Antibody variants against IscX

The target is the Fe-S assembly protein IscX from Actinomycetes.

Target sequence: MRWTDIQQIAARLAAKHPDRAPLSVEFPEVRDLVIGLEGFSDDPARYNVRILESIQLAWSDRRNGSDASNGSGGKD

Starting antibody Fv, numbered sequentially along each chain: VH: QVQLQQWGAGLLKPSETLSLTCAVYGGSFTGYEWSWIRQPPGKGLEWIGEIRHRGITSYNPSLKSRVTMSVDTSKNQFSLKVSSVTAADTAVYFCARTDIFTPALDVWGKGTTVTVSS VL: QSVLTQPPSASGTPGQRVSISCSGSSSFIEGKRVWWYQQLPGTAPKLLIFDNDSRPSGVPDRFSGSKSGTSASLAISGLRSEDEADYYCAASGYSAYIVVFGTGTKVTVL

Predicted starting complex, target first:
């Protein structure tokens, strides 16, 4: 799983951190949470703010949206 | 492969609003960010700004008060407006695609010459 | 504000190696990553190098980039007449969306 796998990363964050409010997670912490995911296999330094923003927004969509059935079992 | 075609009025009077449009062909509009860059005659490149995911924008601070960018996802188009133009806004204007991973400007339009009369 | 300084010009004869520097202030964008763009006369810029030293598909390996501290370099080995162009570095910091272009270097093939 690499930095370009925005939707896969967002799904993993939503599953691993169901109690977090993604839009309140600052970009340095978004970065560190992604690097800490099992199966993350990219250069940890190859992020940028556009990638982190895209991940945060996709994570928020899954937390709040129709992807509630995506392995977590709950809505939102 | 991916091509950017751009158009807009090329001759303006001072105080008018510059308006340019760029259309994306042969590739995805979603998943990329869209930028405008200008080059005054005989001068270097100046980044104007970009429009990102969900219409979020970032503008060059020196131009921010006069610049507005927008997208029309139904037409795969994005646009630039620069208000209150002066002769200093005379330039070739380029649209470009930003690959969010590299964040390189990896595909460029051919440019539109905009002249602001003195 | 941040400025990326390049020499205004560089020249060489066919077959030679030409290097172009790109430098910023020490407290600048932190120059973590540098891009290079080639602009042939009368054309739009073209991406030449991204992420300091990576070449996009279709860019010959005689173009190479490097970065050390707040300074980056583009090298053109085996210089050819078609390399006569303007070259721009660019940078964007980790915490900023802002793109800053270098001042530009005109390469002349003698």
């Amino acid at each position: 799983m690499r930095w370009t796998d925005i939707q896969q990363i967002a799904a993993r964050l939503a599953a691993k951190h169901p109690d977090r409010a993604p839009l309140s997670v600052e970009f340095p912490e978004v970065r560190d949470l992604v690097i800490g995911l099992e199966g993350f296999s990219d250069d940890p330094a190859r992020y940028n703010v556009r990638i982190l923003e895209s991940i945060q927004l996709a994570w928020s969509d899954r937390r709040n949206g129709s992807d509630a059935s995506n392995g977590s079992g709950g809505k939102d | 492969q991916v091509q950017l075609q751009q158009w807009g009025a090329g001759l303006l009077k001072p105080s008018e609003t510059l308006s340019l449009t760029c259309a994306v062909y042969g590739g995805s509009f979603t998943g990329y960010e869209w930028s405008w860059i200008r080059q005054p005659p005989g001068k270097g490149l100046e980044w104007i700004g970009e429009i990102r995911h969900r219409g979020i924008t970032s503008y060059n601070p020196s131009l921010k008060s006069r610049v507005t960018m927008s997208v029309d996802t139904s037409k795969n188009q994005f646009s630039l407006k620069v208000s209150s133009v002066t002769a200093a806004d005379t330039a070739v204007y380029f649209c470009a695609r930003t690959d969010i991973f590299t964040p390189a400007l990896d595909v460029w339009g051919k440019g539109t010459t905009v002249t602001v009369s003195s | 504000q941040s400025v990326l300084t390049q020499p205004p010009s560089a020249s060489g004869t066919p077959g030679q190696r030409v290097s172009i520097s790109c430098s910023g202030s020490s407290s600048f964008i932190e120059g973590k990553r540098v891009w290079w763009y080639q602009q042939l006369p009368g054309t739009a810029p073209k991406l030449l190098i991204f992420d300091n030293d990576s070449r996009p598909s279709g860019v010959p390996d005689r173009f190479s980039g490097s970065k050390s501290g707040t300074s980056a370099s583009l090298a053109i080995s085996g210089l050819r007449s078609e390399d006569e162009a303007d070259y721009y570095c660019a940078a964007s910091g980790y915490s900023a969306y802002i793109v800053v272009f270098g001042t530009g270097t005109k390469v002349t093939v003698l």

All structures and binding changes here are computed predictions, not laboratory measurements.

1. What does heavy R52H/light S92Q do to the starting design? Prediction: The pair is predicted to weaken binding. In the parent, heavy Arg52 forms a salt bridge with target Glu53, and light Ser92 grazes target Arg50. The variant cannot be placed reliably, but a shorter, mostly neutral histidine probably loses the bridge. Either replacement could be responsible.

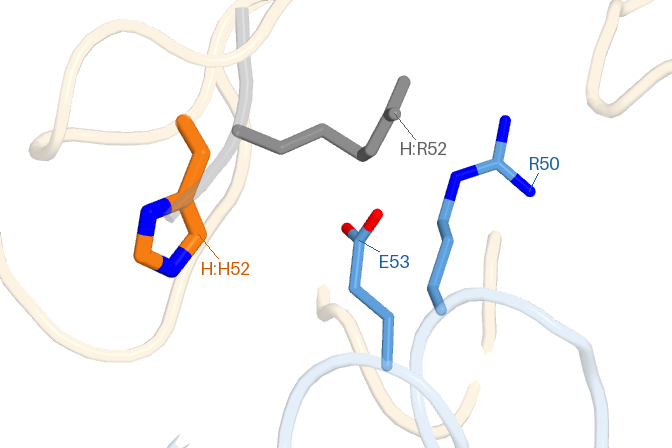
Heavy R52H overlaid on the parent's pose, with the old side chain gray, the new one orange, and target Arg50 and Glu53 blue. Dashes in these pictures mark polar contacts in a single prediction; a bond that most other predictions lack is treated as absent in the text.

2. How does heavy I56H/light Y94V fare? Prediction: It comes out behind in the prediction. Heavy Ile56 only brushes target Glu53 and Leu57, and light Tyr94 has no consistent contact. With the variant's pose uncertain, these contacts do not explain the loss.

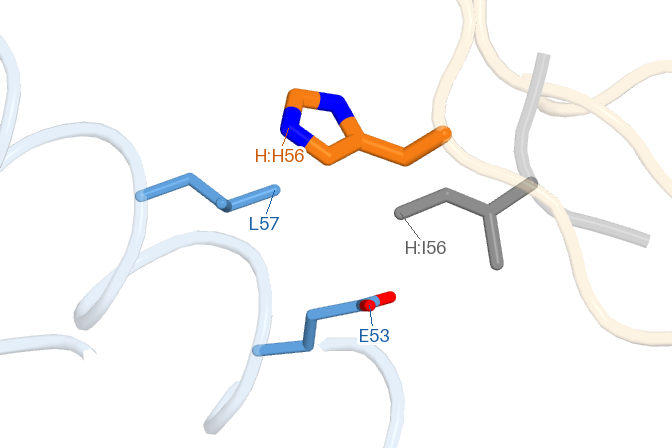
Heavy I56H beside target Glu53 and Leu57.

3. What follows from light Y97L? Prediction: Predicted binding is about the same, so the parent stays. Tyrosine rests against target Val49, Arg50 and Glu53, with a hydrogen bond to Glu53 and a backbone one to Arg50. Leucine keeps only the Val49 and Arg50 packing, while heavy Ile56 settles against target Glu53, perhaps compensating.

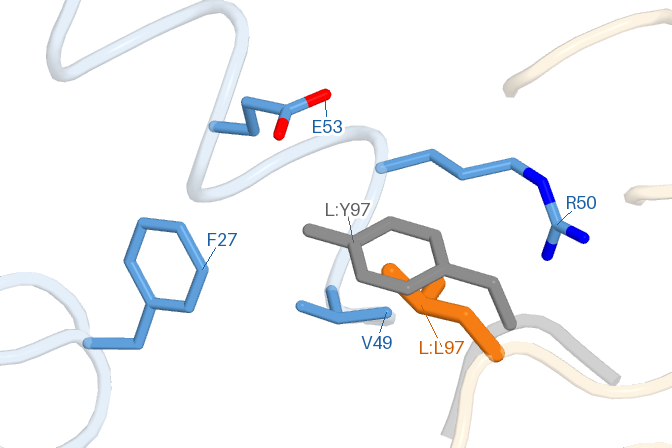
Light Y97L among target Phe27, Val49, Arg50 and Glu53.

4. What is the effect of heavy T98E? Prediction: This replacement is predicted to diminish binding. Threonine lightly touches target Arg50, and the variant has no dependable pose. Glutamate could pair with arginine in principle, but heavy Glu33 and Glu50 already do, and another acid at this spot may crowd them.

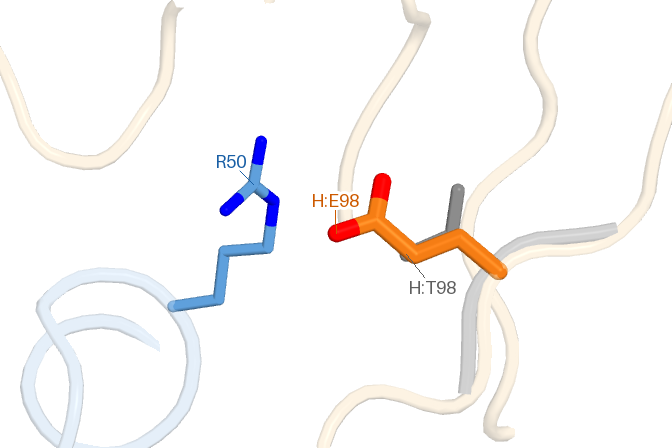
Heavy T98E superimposed on the parent's pose near target Arg50.

5. How does light Y97R compare with the parent? Prediction: It falls behind in the prediction. The variant's placement is unresolved, but arginine would bring positive charge to where tyrosine lies against target Val49 and Arg50, plausibly repelling the latter.

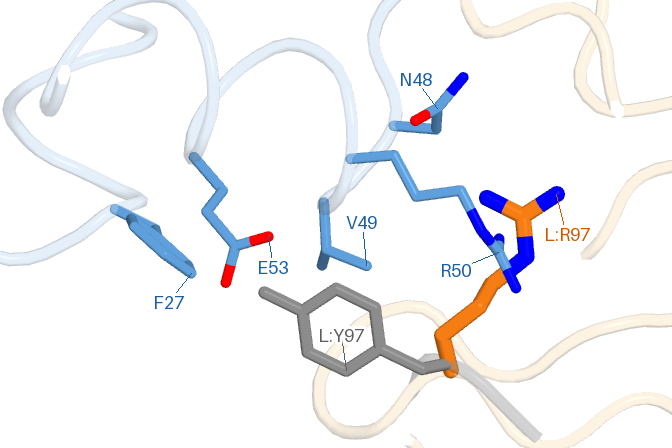
Light Y97R overlaid on the parent's pose, with target Phe27, Asn48, Val49, Arg50 and Glu53.

6. What happens with light Y97F? Prediction: It is predicted to boost binding greatly and becomes the parent. Removing the hydroxyl sacrifices the hydrogen bond to target Glu53. Phenylalanine retains the other contacts, including the backbone bond to target Arg50, and also meets target Phe27. This patch seems to prefer a fully nonpolar ring, which avoids the cost of stripping water from a hydroxyl.

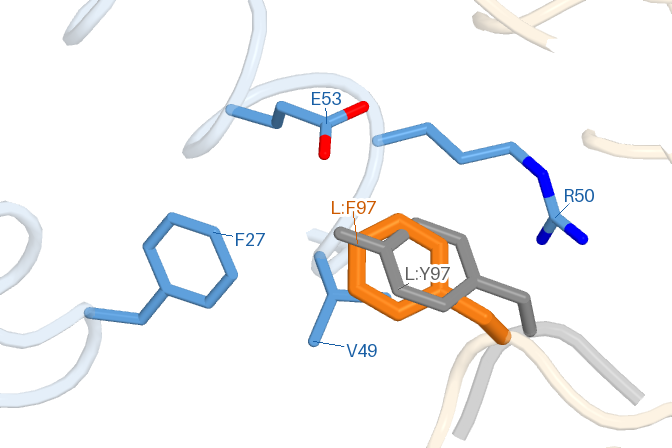
Light Y97F with target Phe27, Val49, Arg50 and Glu53.

7. What does heavy E50L/T98N do? Prediction: Binding is predicted to weaken sharply. The parent's heavy Glu50 forms a salt bridge with target Arg50, which heavy Thr98 skims. No reliable pose emerges for the variant. Leucine cannot supply that charge pairing, though asparagine may share the blame.

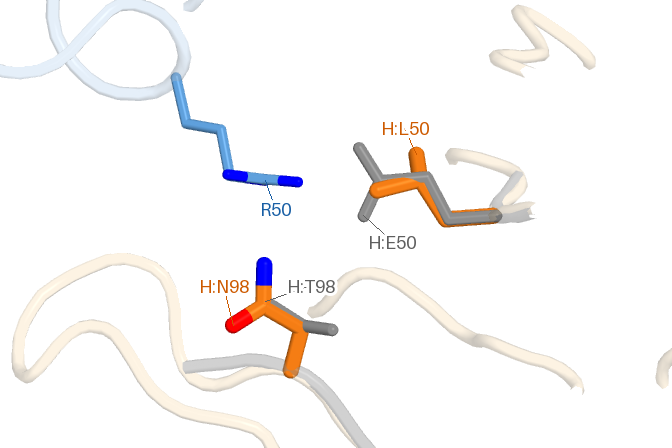
Heavy E50L/T98N superimposed on the parent's pose beside target Arg50.

8. Where does light F97T land? Prediction: It comes out far behind in the prediction. Phenylalanine spans target Phe27, Val49, Arg50 and Glu53. The variant's arrangement is uncertain, but threonine is probably too small and polar to cover that surface.

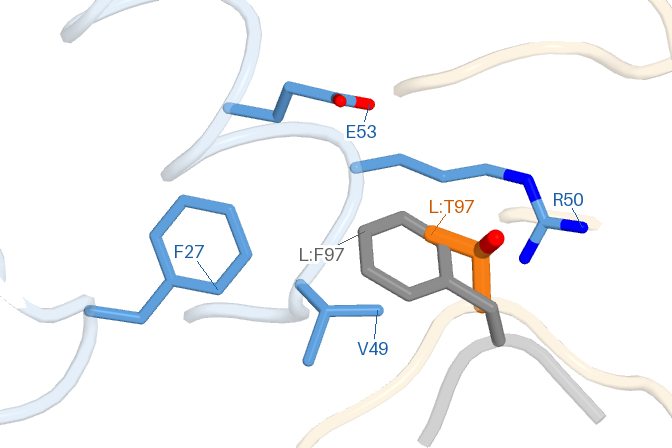
Light F97T near target Phe27, Val49, Arg50 and Glu53.

9. How does light Y94N/A96E fare? Prediction: The pair is predicted to strengthen binding and is carried forward. Where light Tyr94 had no stable partner, Asn94 lies against target Tyr47 and makes a backbone-to-backbone hydrogen bond with target Val49. Light Glu96 touches that valine less than alanine did. The loop may sit better overall, but neither replacement can be credited alone.

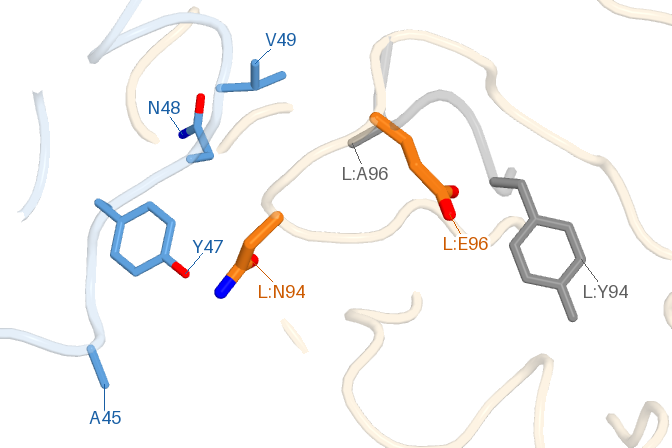
Light Y94N/A96E, with the old binder overlaid on the new pose, beside target Ala45, Tyr47, Asn48 and Val49.

10. What comes of heavy F101T? Prediction: Binding is predicted to diminish. Phenylalanine covers target Thr4, Ile6 and Ile51, whereas threonine reaches only Thr4. Light Asn94 gains a hydrogen bond to the backbone of target Ala45, apparently too little to offset the lost hydrophobic contact with the isoleucines.

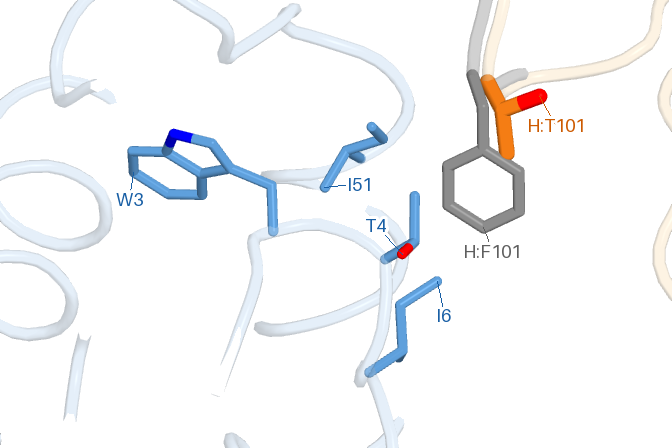
Heavy F101T with target Trp3, Thr4, Ile6 and Ile51.

11. What is the effect of heavy H53Q/P103E? Prediction: This variant comes out ahead in the prediction and becomes the parent. Like histidine, heavy Gln53 hydrogen-bonds to target Ser54 and leans on Leu57. Heavy Glu103 keeps proline's contact with target Asn48 and turns its packing against Arg50 into a salt bridge. That charge pairing may explain the gain, but the replacements came together and other contacts shift. Heavy Phe101 gains a backbone hydrogen bond to target Asn48, light Arg33 bonds to the backbone of target Ala45, and light Glu96 closes on target Val49. Light Asp51 loses its salt bridge with target Arg46, and light Asn94 releases target Tyr47 and Val49.

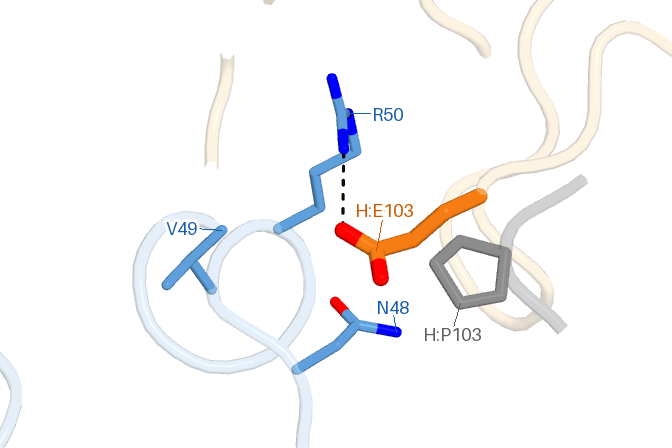
Heavy P103E beside target Asn48, Val49 and Arg50.

12. What happens with light R33K? Prediction: It draws about level in the prediction, and the parent is kept. Arginine hydrogen-bonds to the backbone of target Ala45 and Tyr47, while lysine merely grazes Tyr47 and Asn48. Those bonds appear to add little net benefit.

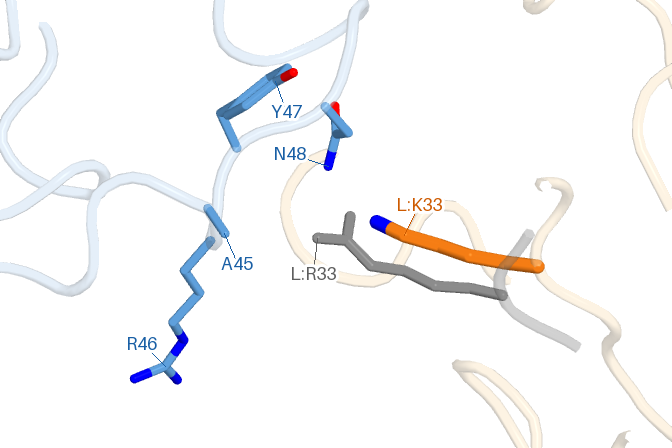
Light R33K alongside target Ala45, Arg46, Tyr47 and Asn48.

13. How does heavy G31A/F101N compare? Prediction: The combination is predicted to weaken binding. Neither glycine nor alanine at heavy position 31 steadily engages the target. Heavy Asn101 preserves the contact with target Thr4 and the backbone bond to Asn48 but loses Ile6 and Ile51. That echoes F101T, although an indirect effect of alanine remains possible.

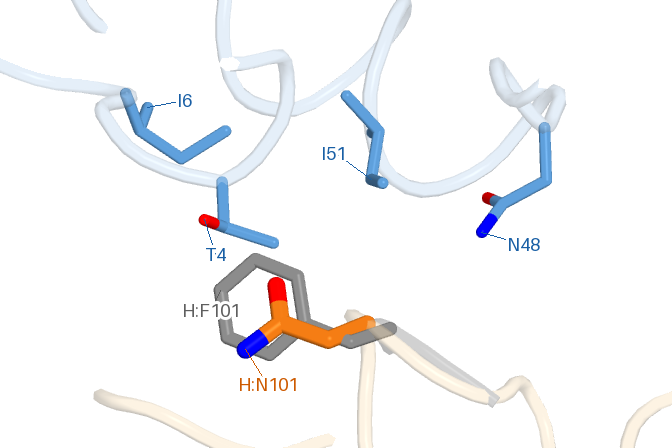
Heavy F101N among target Thr4, Ile6, Asn48 and Ile51.

14. What follows from heavy F101D/E103P? Prediction: It is predicted to diminish binding greatly. Of phenylalanine's partners, aspartate keeps only target Thr4, and proline returns to touching target Asn48 and Arg50 without a salt bridge. Light Asp51 regains its bridge to target Arg46, but light Arg33 now sits near that like charge. Lost hydrophobic cover and lost pairing with target Arg50 probably both contribute.

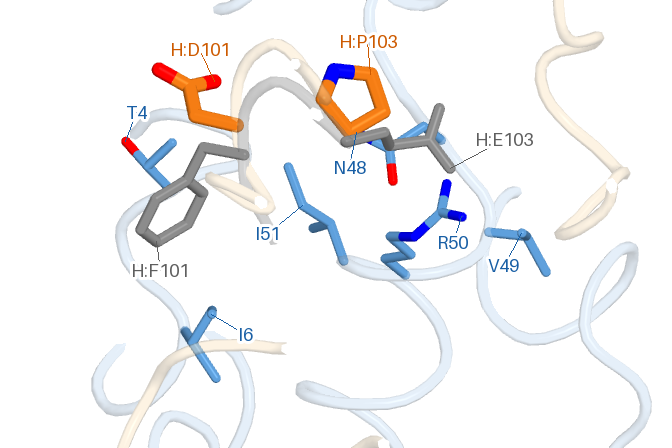
Heavy F101D/E103P with target Thr4, Ile6, Asn48, Val49, Arg50 and Ile51.

15. Where does heavy Q53N land? Prediction: Predicted binding hardly moves, so glutamine stays. The shorter asparagine still reaches target Leu57 but drops the hydrogen bond to Ser54, suggesting that this bond is dispensable.

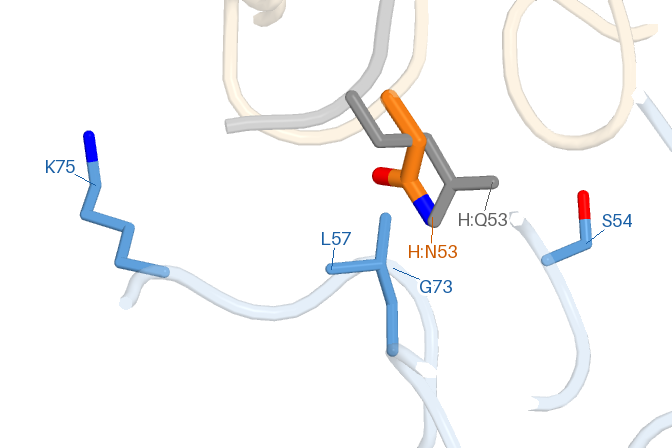
Heavy Q53N with target Ser54, Leu57, Gly73 and Lys75.

16. What does heavy T98S do? Prediction: The variant comes out far behind in the prediction. In this parent, heavy Thr98 presses against target Arg50. Serine, lacking the methyl group, makes no lasting contact, and heavy Ile100 also loses its hold on that arginine. Threonine's compact, branched shape may brace the site in a way that smaller or longer side chains cannot.

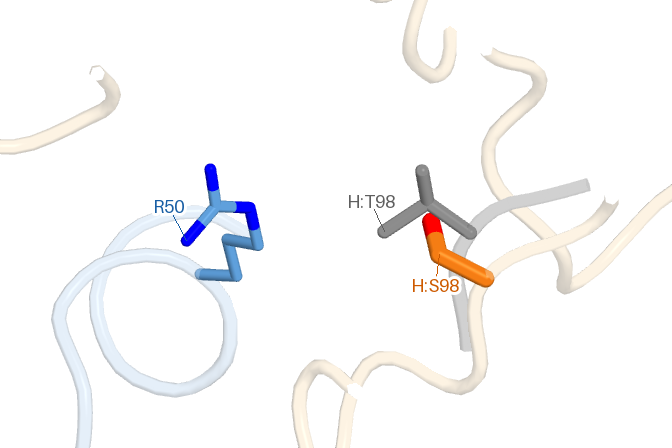
Heavy T98S next to target Arg50.

The best design overall is variant 11, which carries heavy H53Q/P103E and light Y94N/A96E/Y97F and is predicted to bind far more strongly than the start.

Final sequence: VH: QVQLQQWGAGLLKPSETLSLTCAVYGGSFTGYEWSWIRQPPGKGLEWIGEIRQRGITSYNPSLKSRVTMSVDTSKNQFSLKVSSVTAADTAVYFCARTDIFTEALDVWGKGTTVTVSS VL: QSVLTQPPSASGTPGQRVSISCSGSSSFIEGKRVWWYQQLPGTAPKLLIFDNDSRPSGVPDRFSGSKSGTSASLAISGLRSEDEADYYCAASGNSEFIVVFGTGTKVTVL

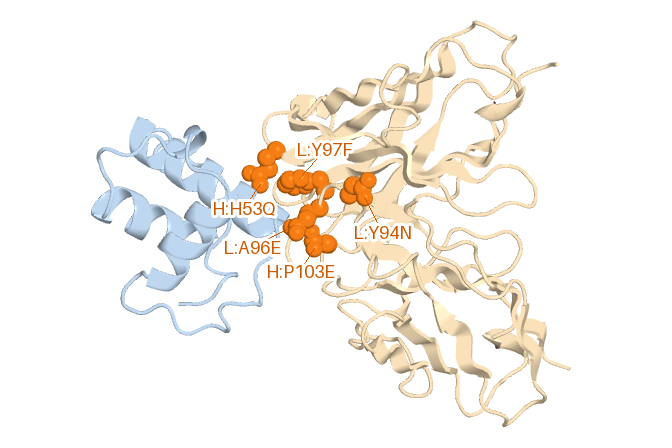
The final complex, with the target pale blue, the binder pale orange, and side chains that differ from the start as orange spheres.

What does IscX want from a binder? The predictions favor a snug, acidic setting for target Arg50: heavy Glu33, Glu50 and Glu103 supply charge, while heavy Thr98 and Ile100 supply packing. They also favor nonpolar aromatic rings, with light Phe97 against target Phe27 and Val49, and heavy Phe101 across target Thr4, Ile6 and Ile51. Positive side chains, heavy Arg52 and Arg54, meet target Glu53 and Asp61 respectively.

Conservative replacements appear tolerated at heavy 53 and light 33. The predictions argue against small polar or positive residues at light 97, small polar or acidic ones at heavy 101, and shortening or lengthening heavy Thr98. Less firmly, since the evidence comes from paired replacements, they also discourage removing the charges at heavy 50 and 52.